The target is an HTH marR-type domain-containing protein from Thermoplasmata, a member of a family best known for DNA-binding transcription regulators. The binder is a 94-residue helical miniprotein. All structures and binding effects described here are computed, not measured, so whether any of these designs really binds is unknown.

Target sequence: MPLIEKHREEQSLGKLISIIHWQSRMYVESELKPYNLGWGEFHVLRKLYEKRDMKQRDITDYLRITKATTSKVIHKLERDGYITRKKYRRDGRTYLVKPTRKAMKLKSRLERISREWNSILLKGFDESEKENIKHALSKMAENAKGE

Starting design: MSELAEKLERLKKALAKRLREQGVDPEEVEEVVNELIFMVAEFLGPEQISELRELLKKGVPLEEIAKGSPDSSDEETRLAYKMVGKFLLLKAKR

In its modelled pose, the starting design lays two helices against the target. On binder helix 2, E31 forms a salt bridge with target K72 and E35 forms one with target R25, while E35 and M39 pack on target W22. Farther along, E42 hydrogen-bonds to S18 and F43 packs on K15, S18 and I19. Binder helix 5 adds E76 at K15, L79 on I19, M83 on Q23 and M26, F87 on W22, R25 and M26, and L90 on E29 and S30. The target surface is thus mixed: a greasy strip centred on W22, edged by basic residues and by the acidic E29. The starting design is the first reference.

## V32→D + E42→M + M83→E

This variant changes two positions on binder helix 2 and one on helix 5. The modelled interaction gets stronger, and the variant becomes the reference. V32 had no steady partner; D32 forms a salt bridge with target R25, though it also sits near the like-charged E29. E42 gives up its hydrogen bond to S18, and M42 packs on G14 and K15 instead. M83 packed on Q23 and M26, whereas E83 hydrogen-bonds to W22 and Q23 and still packs on W22. Nearby, E35 trades its salt bridge with R25 for packing there and a hydrogen bond to H21. The new contacts plausibly help, but the three substitutions came together and their shares can't be separated.

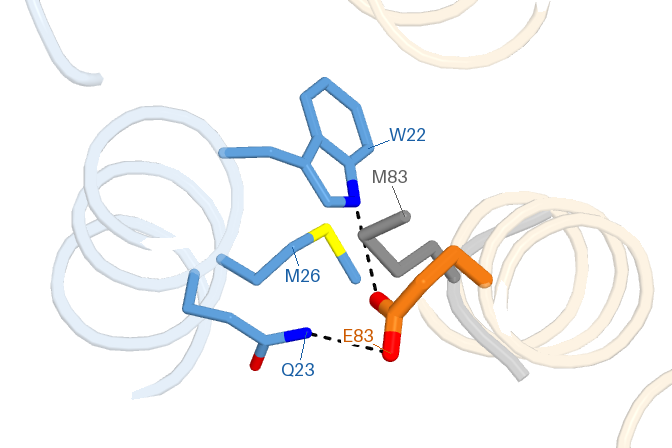
Close-up of M83→E with target W22, Q23 and M26; the old side chain is gray, the new one orange and the target's residues blue. Throughout, dashed lines are the polar contacts of just the one model drawn; a bond that most other predictions lack is treated as absent in the text.

## E31→R

Here a single acid on binder helix 2 becomes a base. The modelled interaction gets much weaker, and the reference stands. E31 lies at the edge of the interface, lightly touching target R25 and T69. With R31 the model no longer settles on a dependable placement, so no new contacts can be read. A likely reason is charge: arginine brings a positive group close to the positive R25.

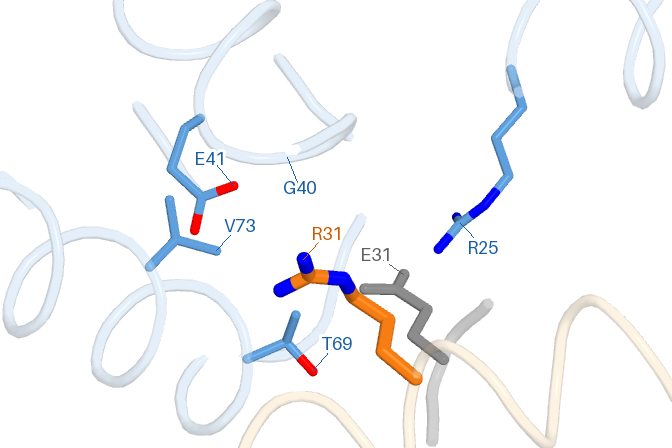
Close-up of E31→R with target R25, G40, E41, T69 and V73.

## L36→H

This substitution falls in the middle of binder helix 2. The modelled interaction becomes far weaker, leaving the reference unchanged. L36 packs on target W22, at the heart of the greasy strip; with H36, the docked arrangement can't be trusted. Histidine is more polar than leucine, which probably suits this buried contact poorly.

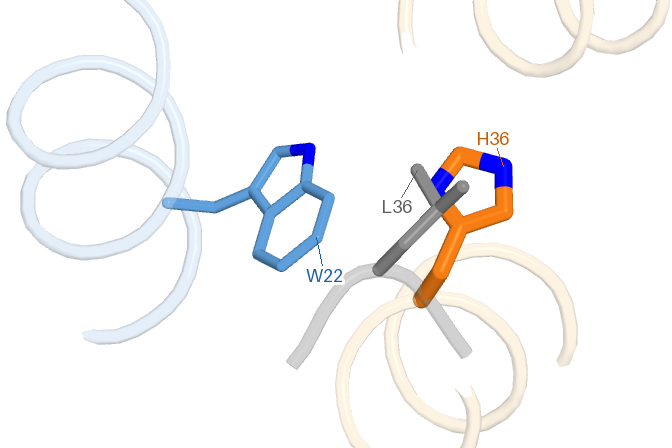
Close-up of L36→H with target W22.

## E31→M

Position 31 now receives a neutral, greasy side chain. The modelled interaction weakens, though not drastically, and the reference is kept. Unlike R31, M31 leaves a readable interface, and it packs on target T69 more firmly than E31 did. That gain doesn't pay for the change, perhaps because methionine lacks the negative charge that suits nearby R25.

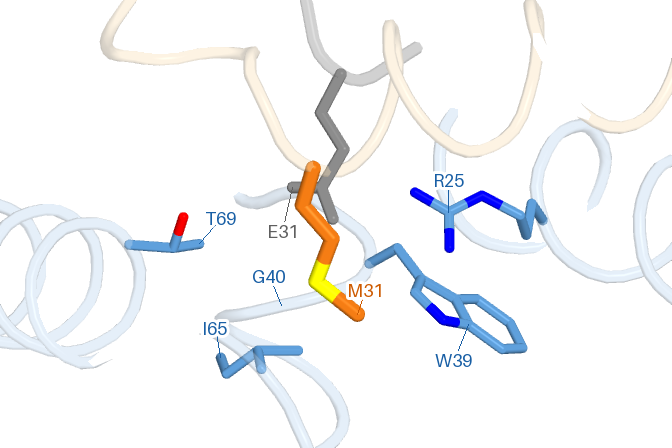
Close-up of E31→M with target R25, W39, G40, I65 and T69.

## D32→L + L36→R

Two positions a helical turn apart on binder helix 2 change together. The modelled interaction is much weaker, and the reference holds. D32 had its salt bridge with target R25, and L36 its packing on W22; in the variant neither new side chain has a reliable position. One substitution removes a charge that R25 welcomes and the other puts a charge where W22 had a greasy neighbour. Either could contribute, and the pair doesn't show which matters more.

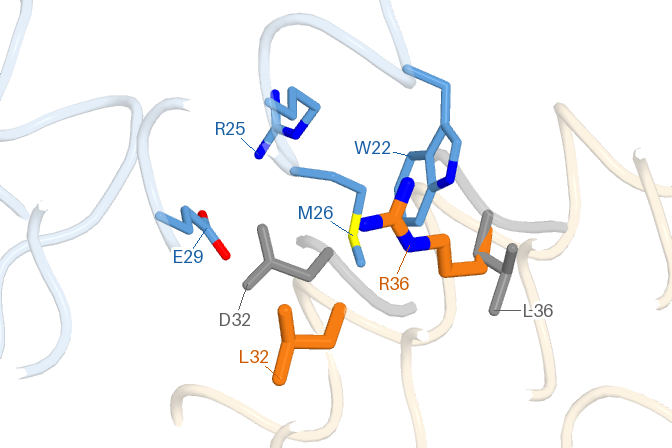
Close-up of D32→L and L36→R, the variant laid onto the earlier design's pose, with target W22, R25, M26 and E29.

## E30→Y + D32→L + M39→L

Three substitutions spread along binder helix 2. The modelled interaction gets much weaker, so the reference carries on. In the reference, E30 forms a salt bridge with target K72, D32 forms one with R25, and M39 packs on W22. The variant yields no trustworthy pose. Replacing two acids with neutral residues opposite basic partners is a plausible cause; the effect of M39→L, an exchange of one greasy residue for another, can't be isolated.

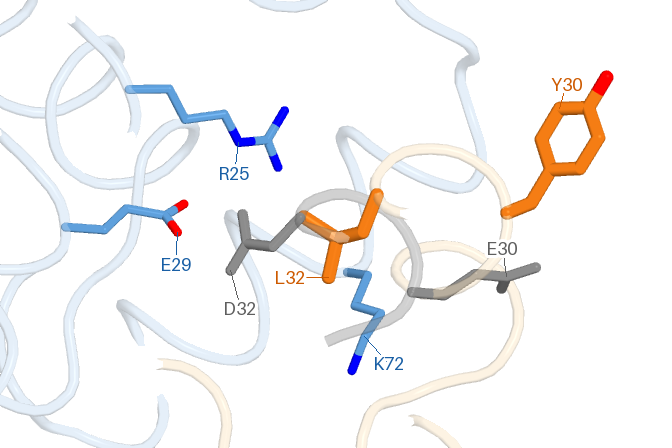
Close-up of D32→L and E30→Y with target R25, E29 and K72.

## L36→F + F38→P

Both changes are on binder helix 2, one facing target W22 and the other grazing S18. The modelled interaction gets far weaker, and the reference remains. No dependable contacts survive for F36 or P38. Proline commonly disrupts helices, which may be enough to explain the loss, but the bulkier F36 could also fit badly against W22.

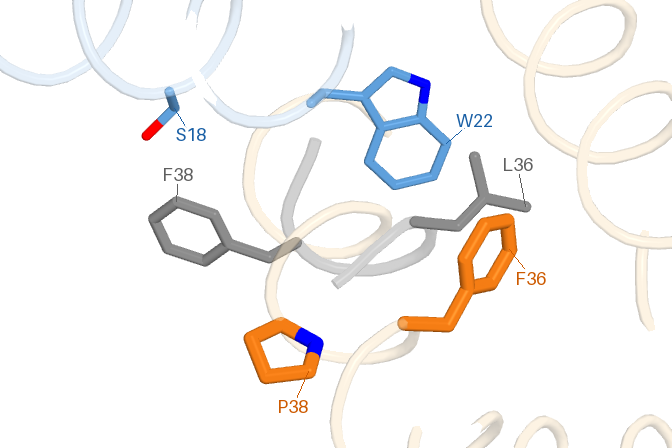
Close-up of L36→F and F38→P with target S18 and W22.

## E31→K + F38→W

This variant puts a base at position 31 and a larger aromatic at position 38. The modelled interaction drops sharply in strength, and the reference is retained. E31 and F38 make only light contacts, with target R25 and T69 and with S18 respectively, yet the variant has no reliable pose. K31 would place positive charge near R25, as R31 did, so it is a reasonable suspect; the part played by W38 stays open.

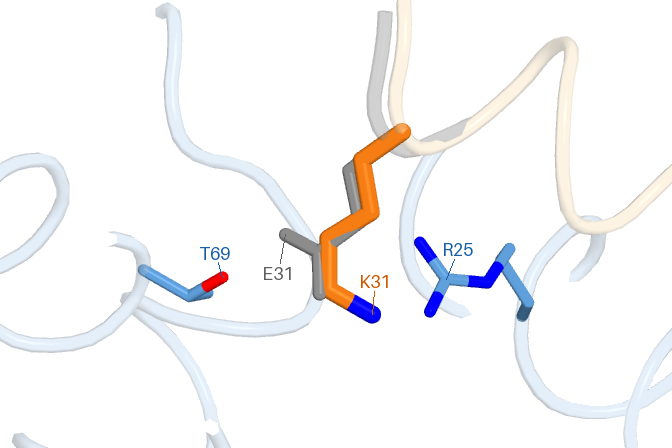
Close-up of E31→K with target R25 and T69.

## D32→N + L90→F

One substitution is on binder helix 2, the other near the end of helix 5. The modelled interaction becomes much weaker, and the reference doesn't change. D32 pairs with target R25, while L90 packs on M26, E29 and S30 and its backbone hydrogen-bonds to K33. None of this can be read with confidence in the variant. Asparagine is close to aspartate in size but has no charge, so it can't keep the salt bridge; F90 is bulkier than leucine, and its share is unknown.

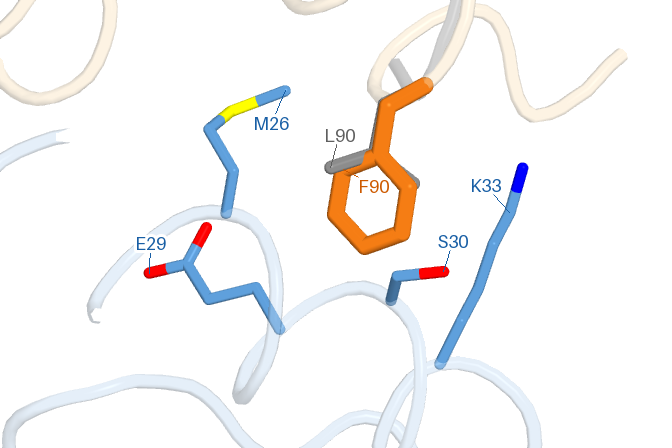
Close-up of L90→F, the variant laid onto the earlier design's pose, with target M26, E29, S30 and K33.

## E35→V

An acid on binder helix 2 gives way to a small greasy residue. The modelled interaction gets stronger, and this variant is the new reference. E35 had hydrogen-bonded to target H21 and packed on W22 and R25. V35 loses the hydrogen bond but packs on all three residues. Nearby, E31 now hydrogen-bonds to T69 and packs on it, and F38 packs on S18. Valine probably suits the face of W22 better than a charged side chain does.

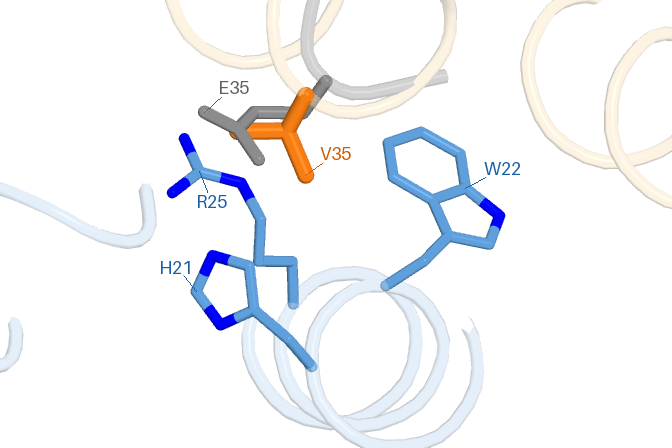
Close-up of E35→V with target H21, W22 and R25.

## D32→E + V35→N

Position 32 keeps its charge on a longer side chain, while position 35 turns polar. The modelled interaction is far weaker, and the reference stays in place. Neither the salt bridge of D32 with target R25 nor the packing of V35 on H21, W22 and R25 can be confirmed in the variant. N35 gives up greasy character beside W22, a likely cost, but E32 may also matter.

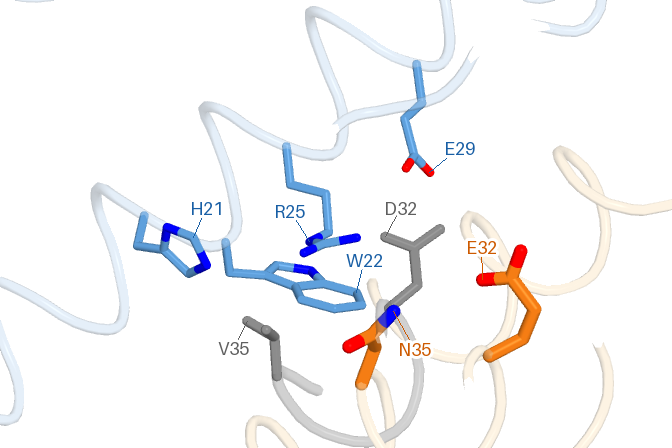
Close-up of V35→N and D32→E with target H21, W22, R25 and E29.

## F38→K + E47→G

A greasy residue on binder helix 2 becomes a base, and an acid on helix 3, away from the target, becomes glycine. The modelled interaction gets stronger, and the variant takes over as the reference. The contacts don't explain this: K38 loses the packing of F38 on target S18, position 47 touches nothing steadily before or after, and a backbone hydrogen bond from A92 to K33 disappears. The two substitutions can't be told apart.

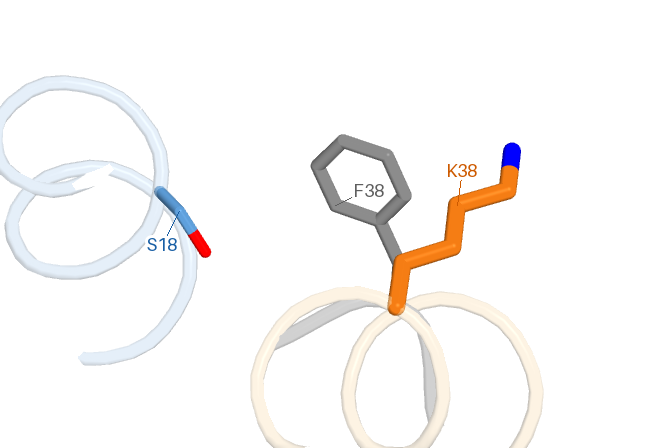
Close-up of F38→K with target S18.

## L90→E

Near the end of binder helix 5, leucine becomes an acid. The modelled interaction weakens, and the reference is unchanged. E90 keeps the backbone hydrogen bond to target K33 and adds a salt bridge with it, but the packing of L90 on M26, E29 and S30 is gone. The greasy contact seems worth more here than the extra charge pair.

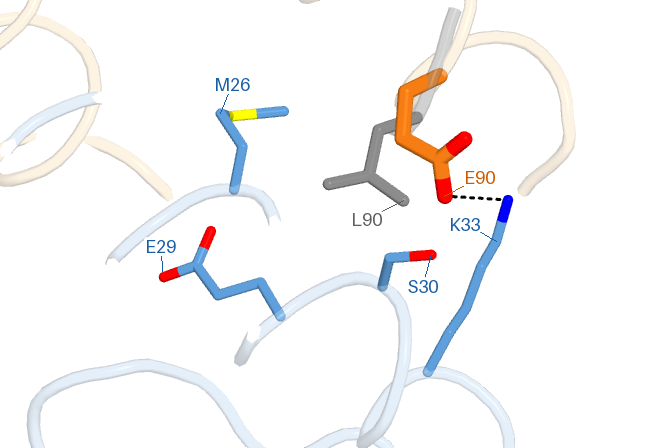
Close-up of L90→E with target M26, E29, S30 and K33.

## V35→E + K86→Y + K91→W

One change returns position 35 to its original acid; two bring aromatics to binder helix 5. The modelled interaction gets much weaker, and the reference holds. V35 packs on target H21, W22 and R25, K86 lightly touches Q23 and M26, and K91 forms a salt bridge with E29. The variant offers no dependable pose. Losing valine's packing and the positive charge of K91 could both hurt, but their effects are entangled with K86→Y.

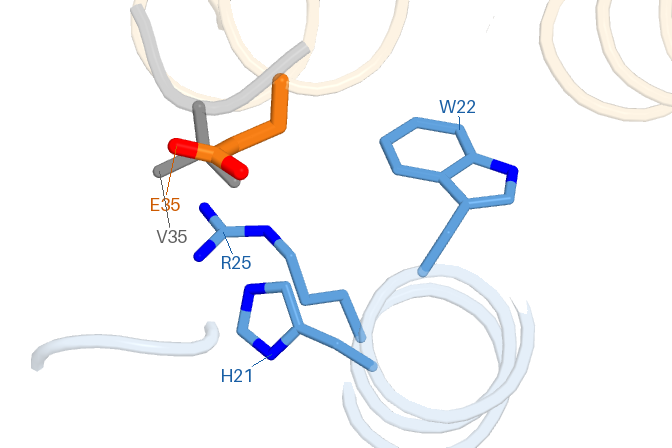
Close-up of V35→E with target H21, W22 and R25.

## K91→Y

Here position 91 changes alone. The modelled interaction gets weaker, and the reference is kept. K91 forms a salt bridge with target E29; Y91 reaches the same residue with a hydrogen bond. The partner is retained but the opposite charge is not, which probably accounts for the loss.

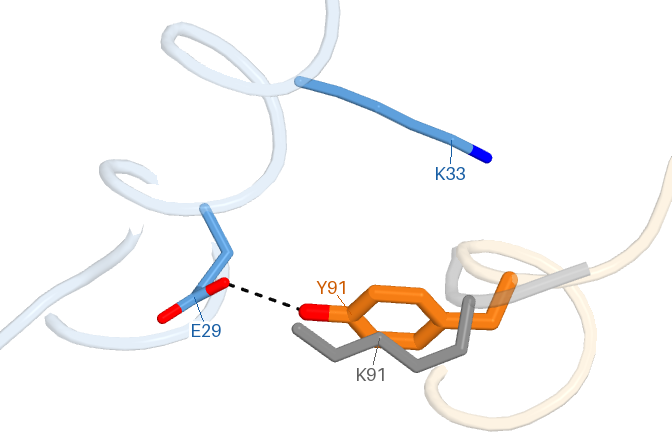
Close-up of K91→Y with target E29 and K33.

## L90→H

Histidine replaces leucine near the end of binder helix 5. The modelled interaction weakens, and the reference stands. H90 still packs on target M26 and S30 and keeps the backbone hydrogen bond to K33, but it no longer packs on E29. Farther off, binder E28 loses its salt bridge with R79. Histidine's greater polarity may suit this greasy contact less well than leucine.

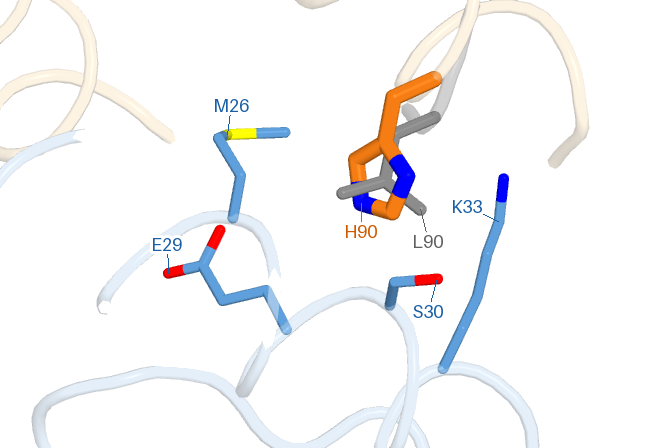
Close-up of L90→H with target M26, E29, S30 and K33.

## The final design

The best design overall is the variant that brought in F38→K + E47→G. It differs from the start at six positions, also carrying V32→D, E35→V, E42→M and M83→E, and its modelled interaction is far stronger than the starting design's.

Final design: MSELAEKLERLKKALAKRLREQGVDPEEVEEDVNVLIKMVAMFLGPGQISELRELLKKGVPLEEIAKGSPDSSDEETRLAYKEVGKFLLLKAKR

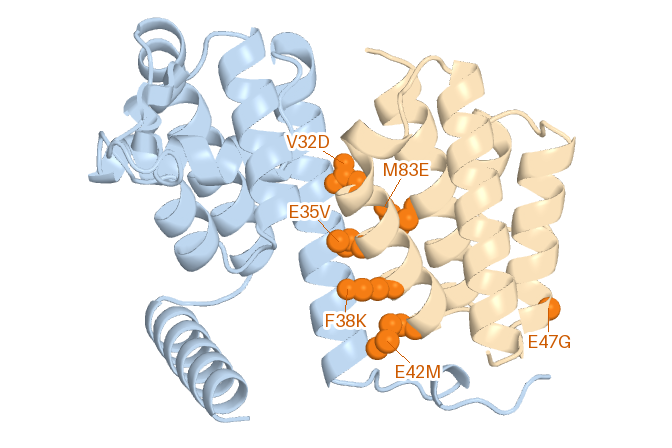
The whole final complex, with the target pale blue, the binder pale orange and the side chains that differ from the start shown as orange spheres.

## What this target wants from a binder

The predictions favor a greasy core facing target W22. On binder helix 2, L36, M39 and V35 pack there, and F87 joins them from helix 5. Valine at 35 is the best-supported choice, since it improved the prediction on its own. Every replacement of L36, whether polar, charged or bulkier, came with a large loss, though only histidine was tried alone.

Around that core, charge should complement the target. Acids at 30, 31 and 32 suit the side lined by R25 and K72. At 31, a base is strongly disfavored and methionine moderately so. Aspartate at 32 arrived with other substitutions, and its replacements were also tested in company, so its value is likely rather than proven. At 91, lysine opposite E29 is preferred to tyrosine.

At position 90 the predictions favor leucine: glutamate and histidine each weakened the interaction alone, even with the backbone bond to K33 intact. E83 and M42 make sensible contacts with W22 and Q23 and with G14 and K15, but their separate worth is untested. The benefit of K38 with G47 remains unexplained, so it is better treated as an observation than a rule.

What to avoid, then, is positive charge beside R25, polar groups in place of the greasy contacts on W22, and trading leucine 90's packing for one more charge pair.